# Nanobody replacements against a Moraxella KilA-N domain protein

The target was a KilA-N domain-containing protein from Moraxella, and the sequence used may represent a single domain of it.

Target sequence: MNLIISNQAISQHNGLFSLNDLHKVSGGAKKHEPYQFMRNQETKELIAEIESEKQIAYETVIGKGKNQGTFVCRELVYRYAMWISAKFSLMVIRAFDMMTGGANITPLQPKTKESHWCKR

Starting nanobody (VHH) sequence: QVQLVESGGGLVQAGGSLRLSCAASGSITRVIGMGWYRQAPGKQRELVAAIYQSGRTEYADSVKGRFTISRDNAKNTVYLQMNSLKPGDTAVYYCNLERIVSGSLYEYWGQGTQVTVSS

Backbone model:
Amino acid sequence: MNLIISNQAISQHNGLFSLNDLHKVSGGAKKHEPYQFMRNQETKELIAEIESEKQIAYETVIGKGKNQGTFVCRELVYRYAMWISAKFSLMVIRAFDMMTGGANITPLQPKTKESHWCKR
Amino acid sequence: QVQLVESGGGLVQAGGSLRLSCAASGSITRVIGMGWYRQAPGKQRELVAAIYQSGRTEYADSVKGRFTISRDNAKNTVYLQMNSLKPGDTAVYYCNLERIVSGSLYEYWGQGTQVTVSS
Repeated sequence: MNLIISNQAISQHNGLFSLNDLHKVSGGAKKHEPYQFMRNQETKELIAEIESEKQIAYETVIGKGKNQGTFVCRELVYRYAMWISAKFSLMVIRAFDMMTGGANITPLQPKTKESHWCKR
Repeated sequence: QVQLVESGGGLVQAGGSLRLSCAASGSITRVIGMGWYRQAPGKQRELVAAIYQSGRTEYADSVKGRFTISRDNAKNTVYLQMNSLKPGDTAVYYCNLERIVSGSLYEYWGQGTQVTVSS
């Protein structure tokens, strides 16, 4: 399953998502570079909580080609997007909803008294 | 498969110091953390210190300020520096490693190293 934002697939490593790719599709602002996010106290606190639940929060791939950098779990992707902007947060939330089966994201266009929508 | 090899245990006088080492080999990917547990005769095994992927450390209250866990990622080795040792620190010390394999948590244990603190 690919995470797609602005028609671009976000690279994955062991089920973790590229912060470099997220930074790029967010607009690439220098103030939003991944290393600054990883320094934030709130980021560190979330990582500690994820580790306390015996989960992998992030991995860093060193030094070669296009899949280098820090890759993070979904929760950290959400936090990164919220740190950047409300607009990017919404894009990311909806992109993940599309990944998980689409039912949560499928817009309902309710018609007045439409029986198939209420599951009869 | 993961193998853990402890070293550095022994007999030491109260107030002395020891440094334990634990080298990990084998399939050491996706590691959540490594640490040290100890078990004294007639007691349950207890956490002494842990170091996580992020570098965050955790200590039992009884060893805070006296013991320091550290890690050498290049050697896949963790160390436990034990200072100001007390007779109550006498135990078998076990190295532990936790990792994720196909979404499941796996724990690995060393065979243990005896630490004996005489008064």

The site ran from a target helix (Ile47, Ala48, Glu51, Ser52) through a loop (Lys54, Gln55, Ile56) into a strand (Tyr58, Glu59), with Asn14 on a separate loop. Numbering is sequential along each chain, without an antibody scheme. All structures and effects on binding here are computed predictions, and none was measured.

In the starting binder, CDR1 reached target Asn14 and Glu59 through Arg30, and Lys54 and Ile56 through Ile32. In CDR2, Tyr52, Ser54 and Arg56 gathered around target Glu51, while Gln53 hydrogen-bonded to the Tyr58 backbone. In CDR3, Glu98 and Leu105 met target Lys54.

Replacements always refer to the binder. Each mutant was built on, and compared with, the best design so far.

## Ile100Tyr/Val101Leu

Ile100Tyr/Val101Leu was predicted to fall far below the starting design. In CDR3, Ile100 had only grazed target Lys54 and Ile56, and Val101 had no consistent contact. The enlarged pair could not be placed reliably on the target, a loss those sparse contacts did not explain.

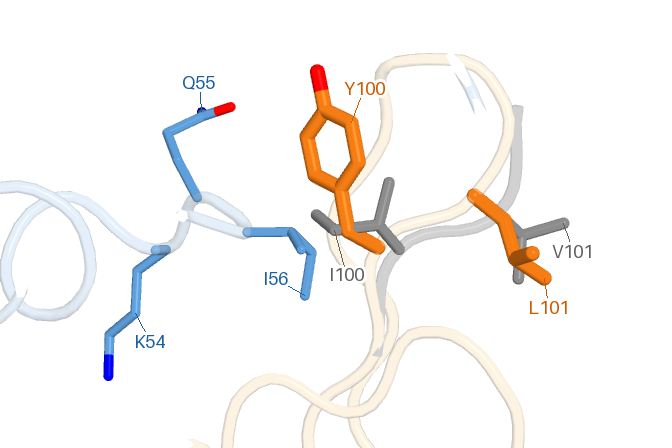
Ile100Tyr/Val101Leu overlaid on the earlier pose near target Lys54, Gln55 and Ile56, with old side chains gray, new ones orange and target residues blue. The close-ups each come from a single predicted structure, whose polar contacts are dashed; the text goes by what most predictions agree on, which may be fewer bonds.

## Ile32His/Ile100Gln

For Ile32His/Ile100Gln, the predicted binding verdict was strongly unfavorable. Ile32 had rested against target Lys54 and Ile56, and no dependable pose remained. Polar side chains may be poor partners for the hydrocarbon parts of this loop.

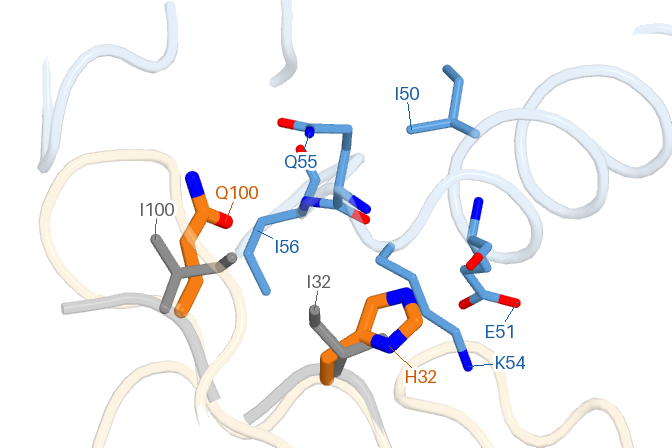
Ile32His/Ile100Gln overlaid on the earlier pose near target Glu51, Lys54 and Ile56.

## Ser54Asn/Ile100Tyr

In our computations, Ser54Asn/Ile100Tyr greatly weakened binding. Ser54 had hydrogen-bonded to target Glu51 through both backbone and side chain, and the mutant had no convincing pose. Tyr100 had already accompanied such a loss, so Asn54 could not be singled out.

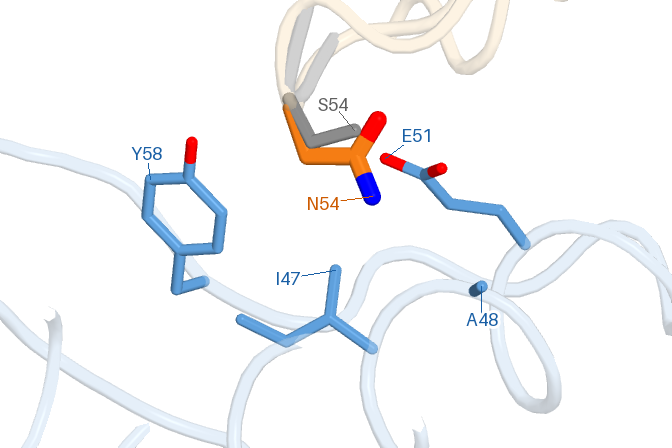
Ser54Asn overlaid on the earlier pose near target Ile47, Glu51 and Tyr58.

## Arg30Gln/Gln53Asn

Mutant Arg30Gln/Gln53Asn behaved as an improved binder in the predictions. Gln30 gave up arginine's salt bridge to target Glu59 and hydrogen bond to the Asn14 backbone, lying instead against Asn14 and Ile56. The shorter Asn53 kept the bond to the Tyr58 backbone, and binder Ile32 gained contact with Gln55. A closer fit along the target loop may have outweighed the lost charge pair. Both replacements were carried forward.

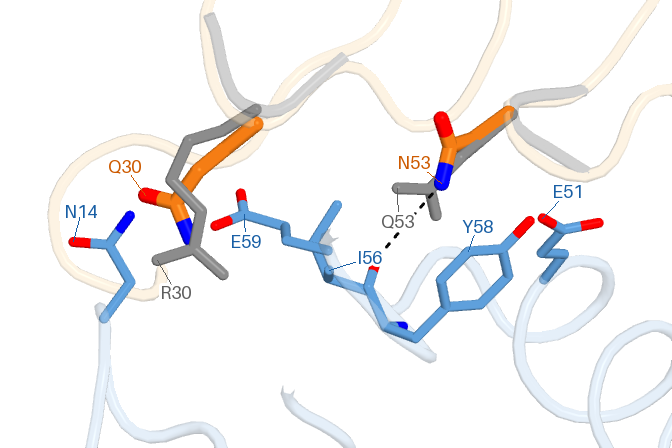
Arg30Gln/Gln53Asn near target Asn14, Ile56, Tyr58 and Glu59, with the old binder overlaid on the new pose.

## Ile32Val/Gly33Arg

With Ile32Val/Gly33Arg, the binder was predicted to outperform the best design so far. Val32 retained target Lys54 and Ile56 but released Gln55. Gly33 had made no lasting contact, whereas Arg33 sat near Lys54, a normally repulsive pairing. The pose moved, and binder Arg56 exchanged its Glu51 salt bridge for a hydrogen bond to target Ser52. The contacts offered no clear reason for the gain. Both replacements were kept, giving the parent for the mutants that followed.

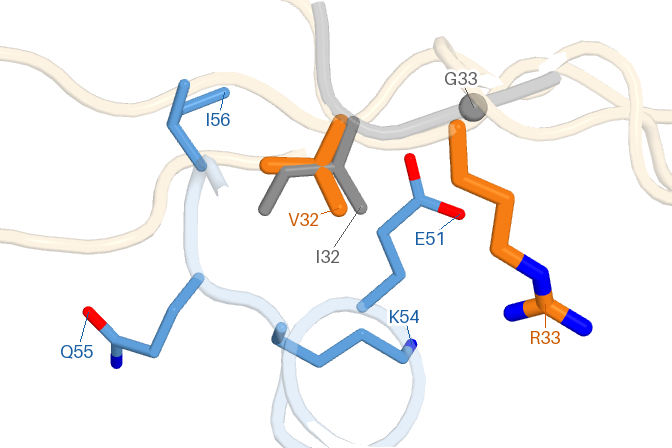
Ile32Val/Gly33Arg near target Lys54, Gln55 and Ile56.

## Asn53Val/Ile100Val

The computed verdict on Asn53Val/Ile100Val was unfavorable. Val53 touched target Tyr58 but lacked the amide to bond to its backbone, while Val100 still reached Ile56. Binder Gln30 gained a backbone hydrogen bond to Glu59 but left Ile56, and binder Ser54 and Leu105 lost contact with target Tyr58 and Lys54, respectively. The missing bond and looser packing plausibly contributed.

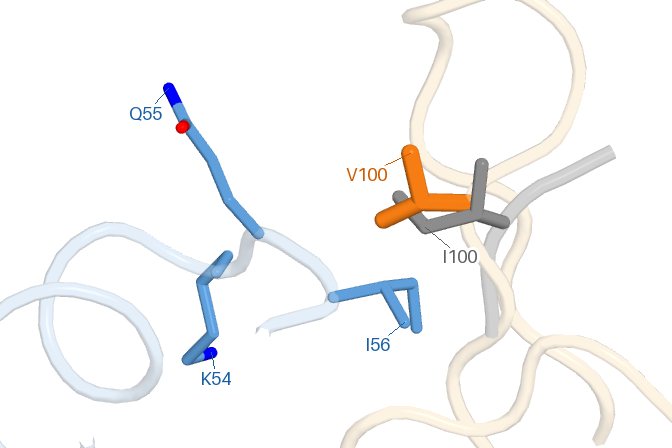
Ile100Val near target Lys54, Gln55 and Ile56.

## Gln30Tyr/Val32Asn

Gln30Tyr/Val32Asn was predicted to weaken binding sharply. Both original CDR1 residues had leaned on target Ile56, and their replacement left no credible pose. As with histidine, a polar group at position 32 may have suited that hydrophobic surface poorly, though the bulky Tyr30 could also have been responsible.

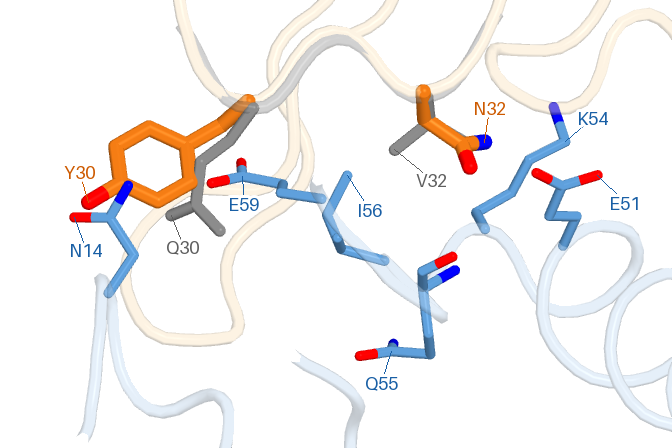
Gln30Tyr/Val32Asn overlaid on the earlier pose near target Asn14, Lys54 and Ile56.

## Tyr52Asn/Glu98Lys

Mutant Tyr52Asn/Glu98Lys was modelled as a severely compromised binder. Tyr52 had lain against target Glu51, and Glu98 had formed a salt bridge with target Lys54. No reliable pose emerged, perhaps because the ring was gone and another positive charge replaced the lysine's acidic partner.

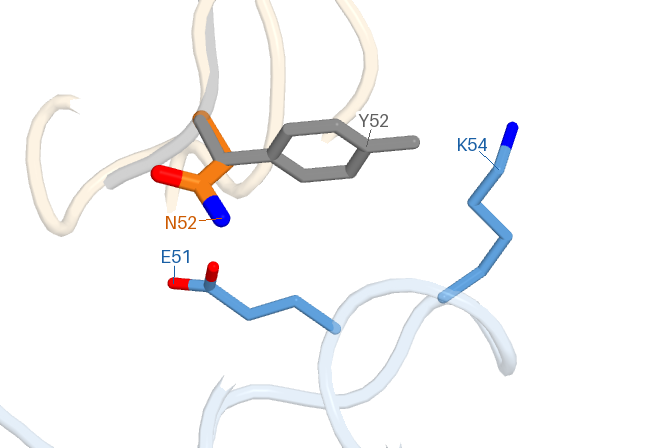
Tyr52Asn overlaid on the earlier pose near target Glu51 and Lys54.

## Tyr52Asn/Arg56Thr

With Tyr52Asn/Arg56Thr, the binder was expected to underperform the best design so far by a wide margin. Asn52 still met target Glu51 in an altered pose. Arg56 had lain along Ala48 and hydrogen-bonded to its backbone and to Ser52, whereas Thr56 merely brushed Glu51. Shortening both side chains probably weakened the grip on the helix.

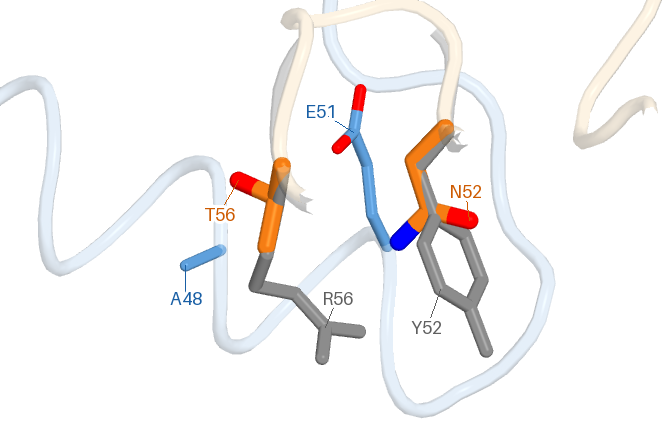
Tyr52Asn/Arg56Thr near target Ala48 and Glu51, with the old binder overlaid on the new pose.

## Ser54Leu/Glu98Asp

For Ser54Leu/Glu98Asp, the predicted verdict was very unfavorable. Leucine removed the hydroxyl that had bonded to target Glu51, and aspartate shortened the acid facing target Lys54. The mutant could not be positioned with confidence, possibly because both polar anchors were disturbed.

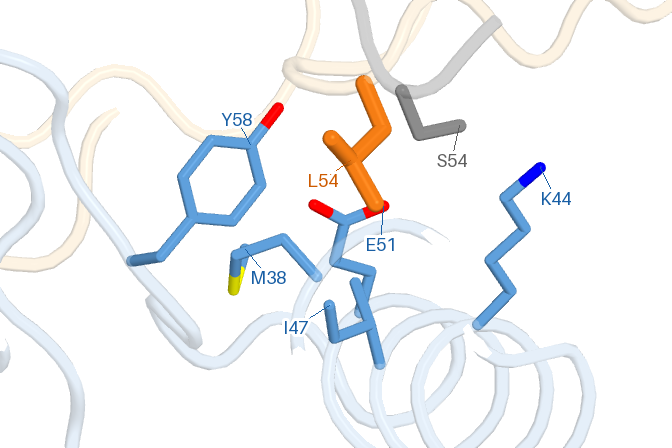
Ser54Leu near target Ile47, Glu51 and Tyr58.

## Gln30Ser/Val32Leu

In the calculations, Gln30Ser/Val32Leu left binding about unchanged. Ser30 traded packing against target Asn14 and Ile56 for hydrogen bonds to Asn14 and Glu59. Leu32 added Glu51 to valine's contacts, and binder Arg56 regained its Glu51 salt bridge. However, binder Glu98 and Leu105 no longer nestled against Lys54. Gains and losses apparently balanced, and the pair was not adopted.

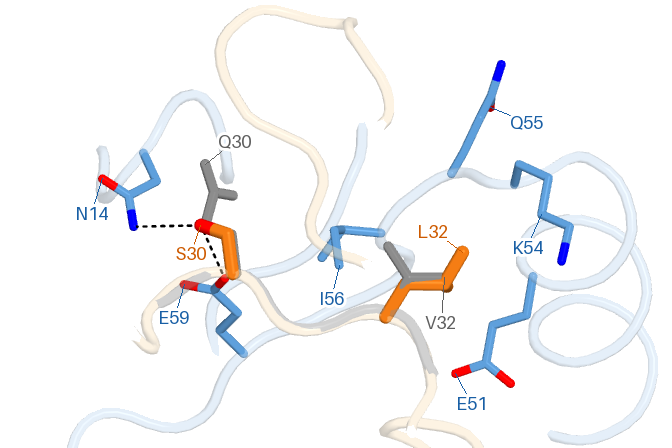
Gln30Ser/Val32Leu near target Asn14, Glu51, Lys54, Ile56 and Glu59, with the old binder overlaid on the new pose.

## Ser54Ile/Ile100Leu

Mutant Ser54Ile/Ile100Leu behaved as a weaker binder in the predictions. Ile54 spread across target Lys44, Ile47, Ala48, Glu51 and Tyr58, keeping the backbone bond to Glu51 but losing the side-chain one. Leu100 met Gln55 instead of Ile56. Binder Asn53 rearranged its bonding around Glu51 and Tyr58, Gln30 left target Asn14, and Arg56 lost its bond to Ser52. Broader hydrophobic contact seemingly did not repay these losses.

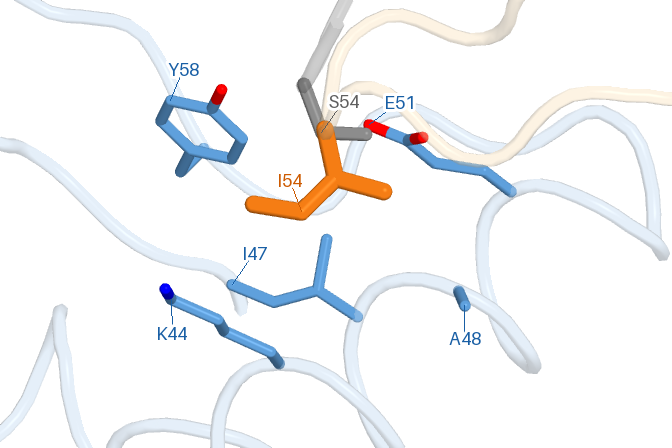
Ser54Ile near target Lys44, Ile47, Ala48, Glu51 and Tyr58.

## Ser54Ala/Leu105Phe

With Ser54Ala/Leu105Phe, the modelled binder performed far below the best design so far. Ala54 kept the backbone bond to target Glu51 and the Tyr58 contact, but had no hydroxyl to offer. Phe105 lost leucine's hold on target Lys54, and binder Arg56 came off Ala48. New contacts from binder Val32 to Glu51 and Ile100 to Lys54 apparently could not compensate.

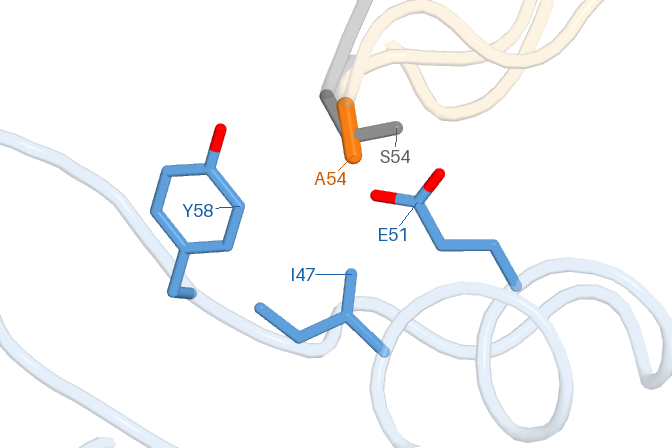
Ser54Ala near target Ile47, Glu51 and Tyr58.

## Tyr52Met/Glu98Asp

The computed verdict on Tyr52Met/Glu98Asp was heavily unfavorable. Met52 still touched target Glu51, and Asp98 kept the Lys54 salt bridge without glutamate's accompanying packing. The pose changed, and binder Arg56 lost its bond to Ser52. This suggested that side-chain shape and reach mattered alongside charge.

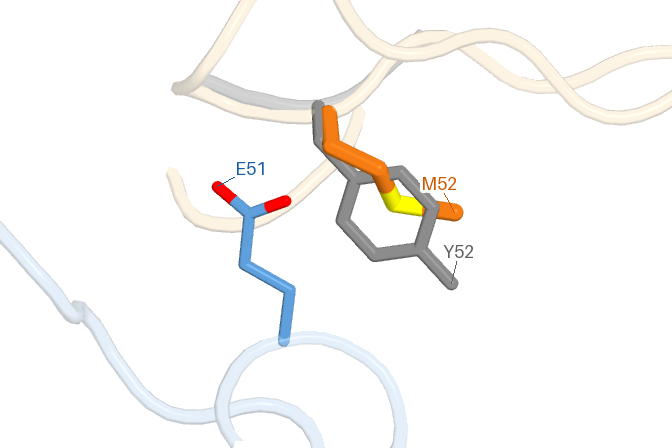
Tyr52Met beside target Glu51, with the old binder overlaid on the new pose.

## Arg33Tyr/Arg56Glu

Arg33Tyr/Arg56Glu was predicted to reduce binding greatly. Tyr33 removed the positive charge near target Lys54, yet no trustworthy pose resulted. Glu56 could not donate arginine's hydrogen bonds to Ala48 and Ser52, and may also have been repelled by target Glu51.

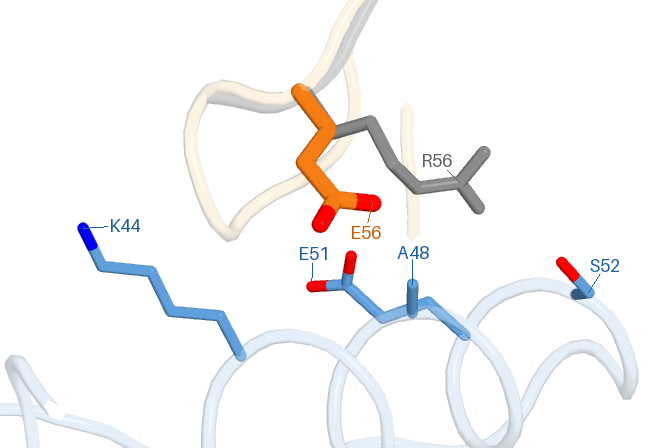
Arg56Glu overlaid on the earlier pose near target Ala48, Glu51 and Ser52.

## Arg56Lys/Leu105Val

Mutant Arg56Lys/Leu105Val was computed to be a much poorer binder, with an uncertain placement. Lysine preserved the charge but perhaps could not bridge target Ala48 and Ser52 as arginine's branched guanidinium had. Valine also shortened the side chain that had touched target Lys54.

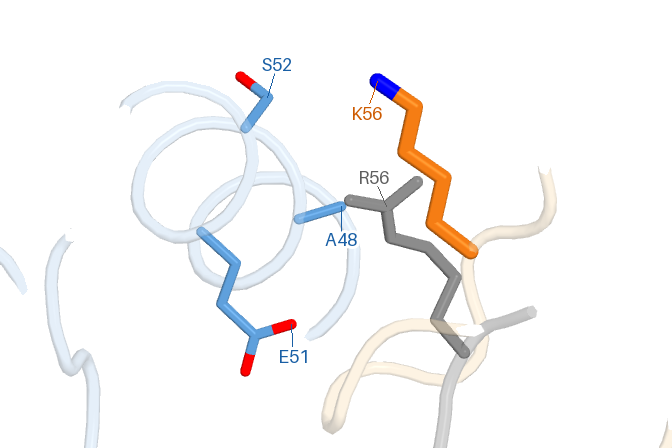
Arg56Lys near target Ala48, Glu51 and Ser52.

## Val32Leu/Arg33Asn

With Val32Leu/Arg33Asn, the binder was predicted to underperform the best design so far. Leu32 again added target Glu51, while Asn33 only skimmed Lys54. In the displaced pose, binder Gln30 left Ile56, and Arg56 traded its bonds to Ala48 and Ser52 for the Glu51 salt bridge. Since Leu32 had been tolerated alongside Ser30, Arg33 may have helped hold the orientation despite its charge.

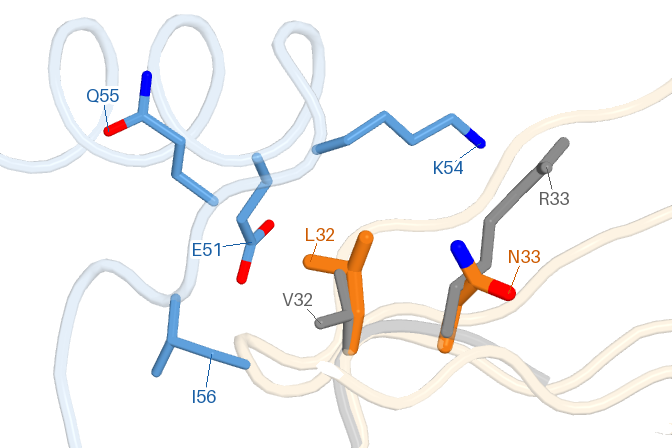
Val32Leu/Arg33Asn near target Glu51, Lys54 and Ile56, with the old binder overlaid on the new pose.

## Overall best design

The best design was Arg30Gln/Ile32Val/Gly33Arg/Gln53Asn. It was predicted to bind far better than the starting nanobody, with moderate confidence in the interface.

Final sequence: QVQLVESGGGLVQAGGSLRLSCAASGSITQVVRMGWYRQAPGKQRELVAAIYNSGRTEYADSVKGRFTISRDNAKNTVYLQMNSLKPGDTAVYYCNLERIVSGSLYEYWGQGTQVTVSS

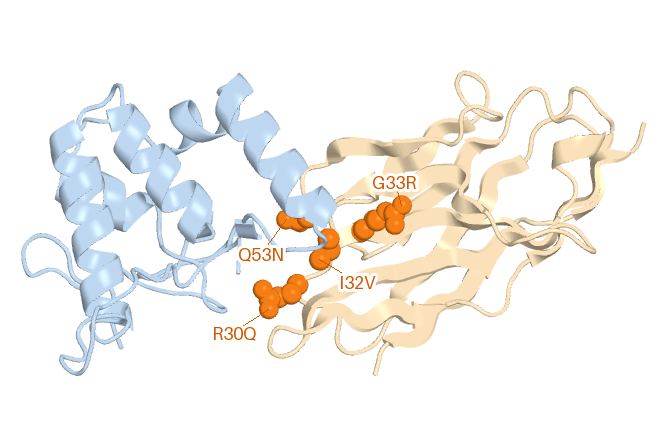
The final complex, with the target pale blue, the binder pale orange and side chains that differ from the start as orange spheres.

## What the target wanted from a binder

All replacements came in pairs, so preferences at single positions remained inferences.

Along the target's helix and strand, the predictions favored CDR2 with an aromatic Tyr52 against Glu51, a small hydroxyl-bearing Ser54 bonding to Glu51, and a long Arg56 reaching Ala48 and Ser52. An amide at binder position 53, as in Asn53, suited the Tyr58 backbone.

At the target's Lys54 and Ile56, they favored aliphatic binder residues Val32, Ile100 and Leu105, with Glu98 providing both charge and packing against the lysine. Position 30 accepted neutral polar glutamine or serine, and Arg33 was best retained despite the nearby positive charge.

The predictions argued against polar residues at binder position 32, tyrosine at 100, removing the ring at 52 or the hydroxyl at 54, and shortening or reversing the charged side chains at 56 and 98. Extra contacts or a restored salt bridge did not in themselves improve predicted binding.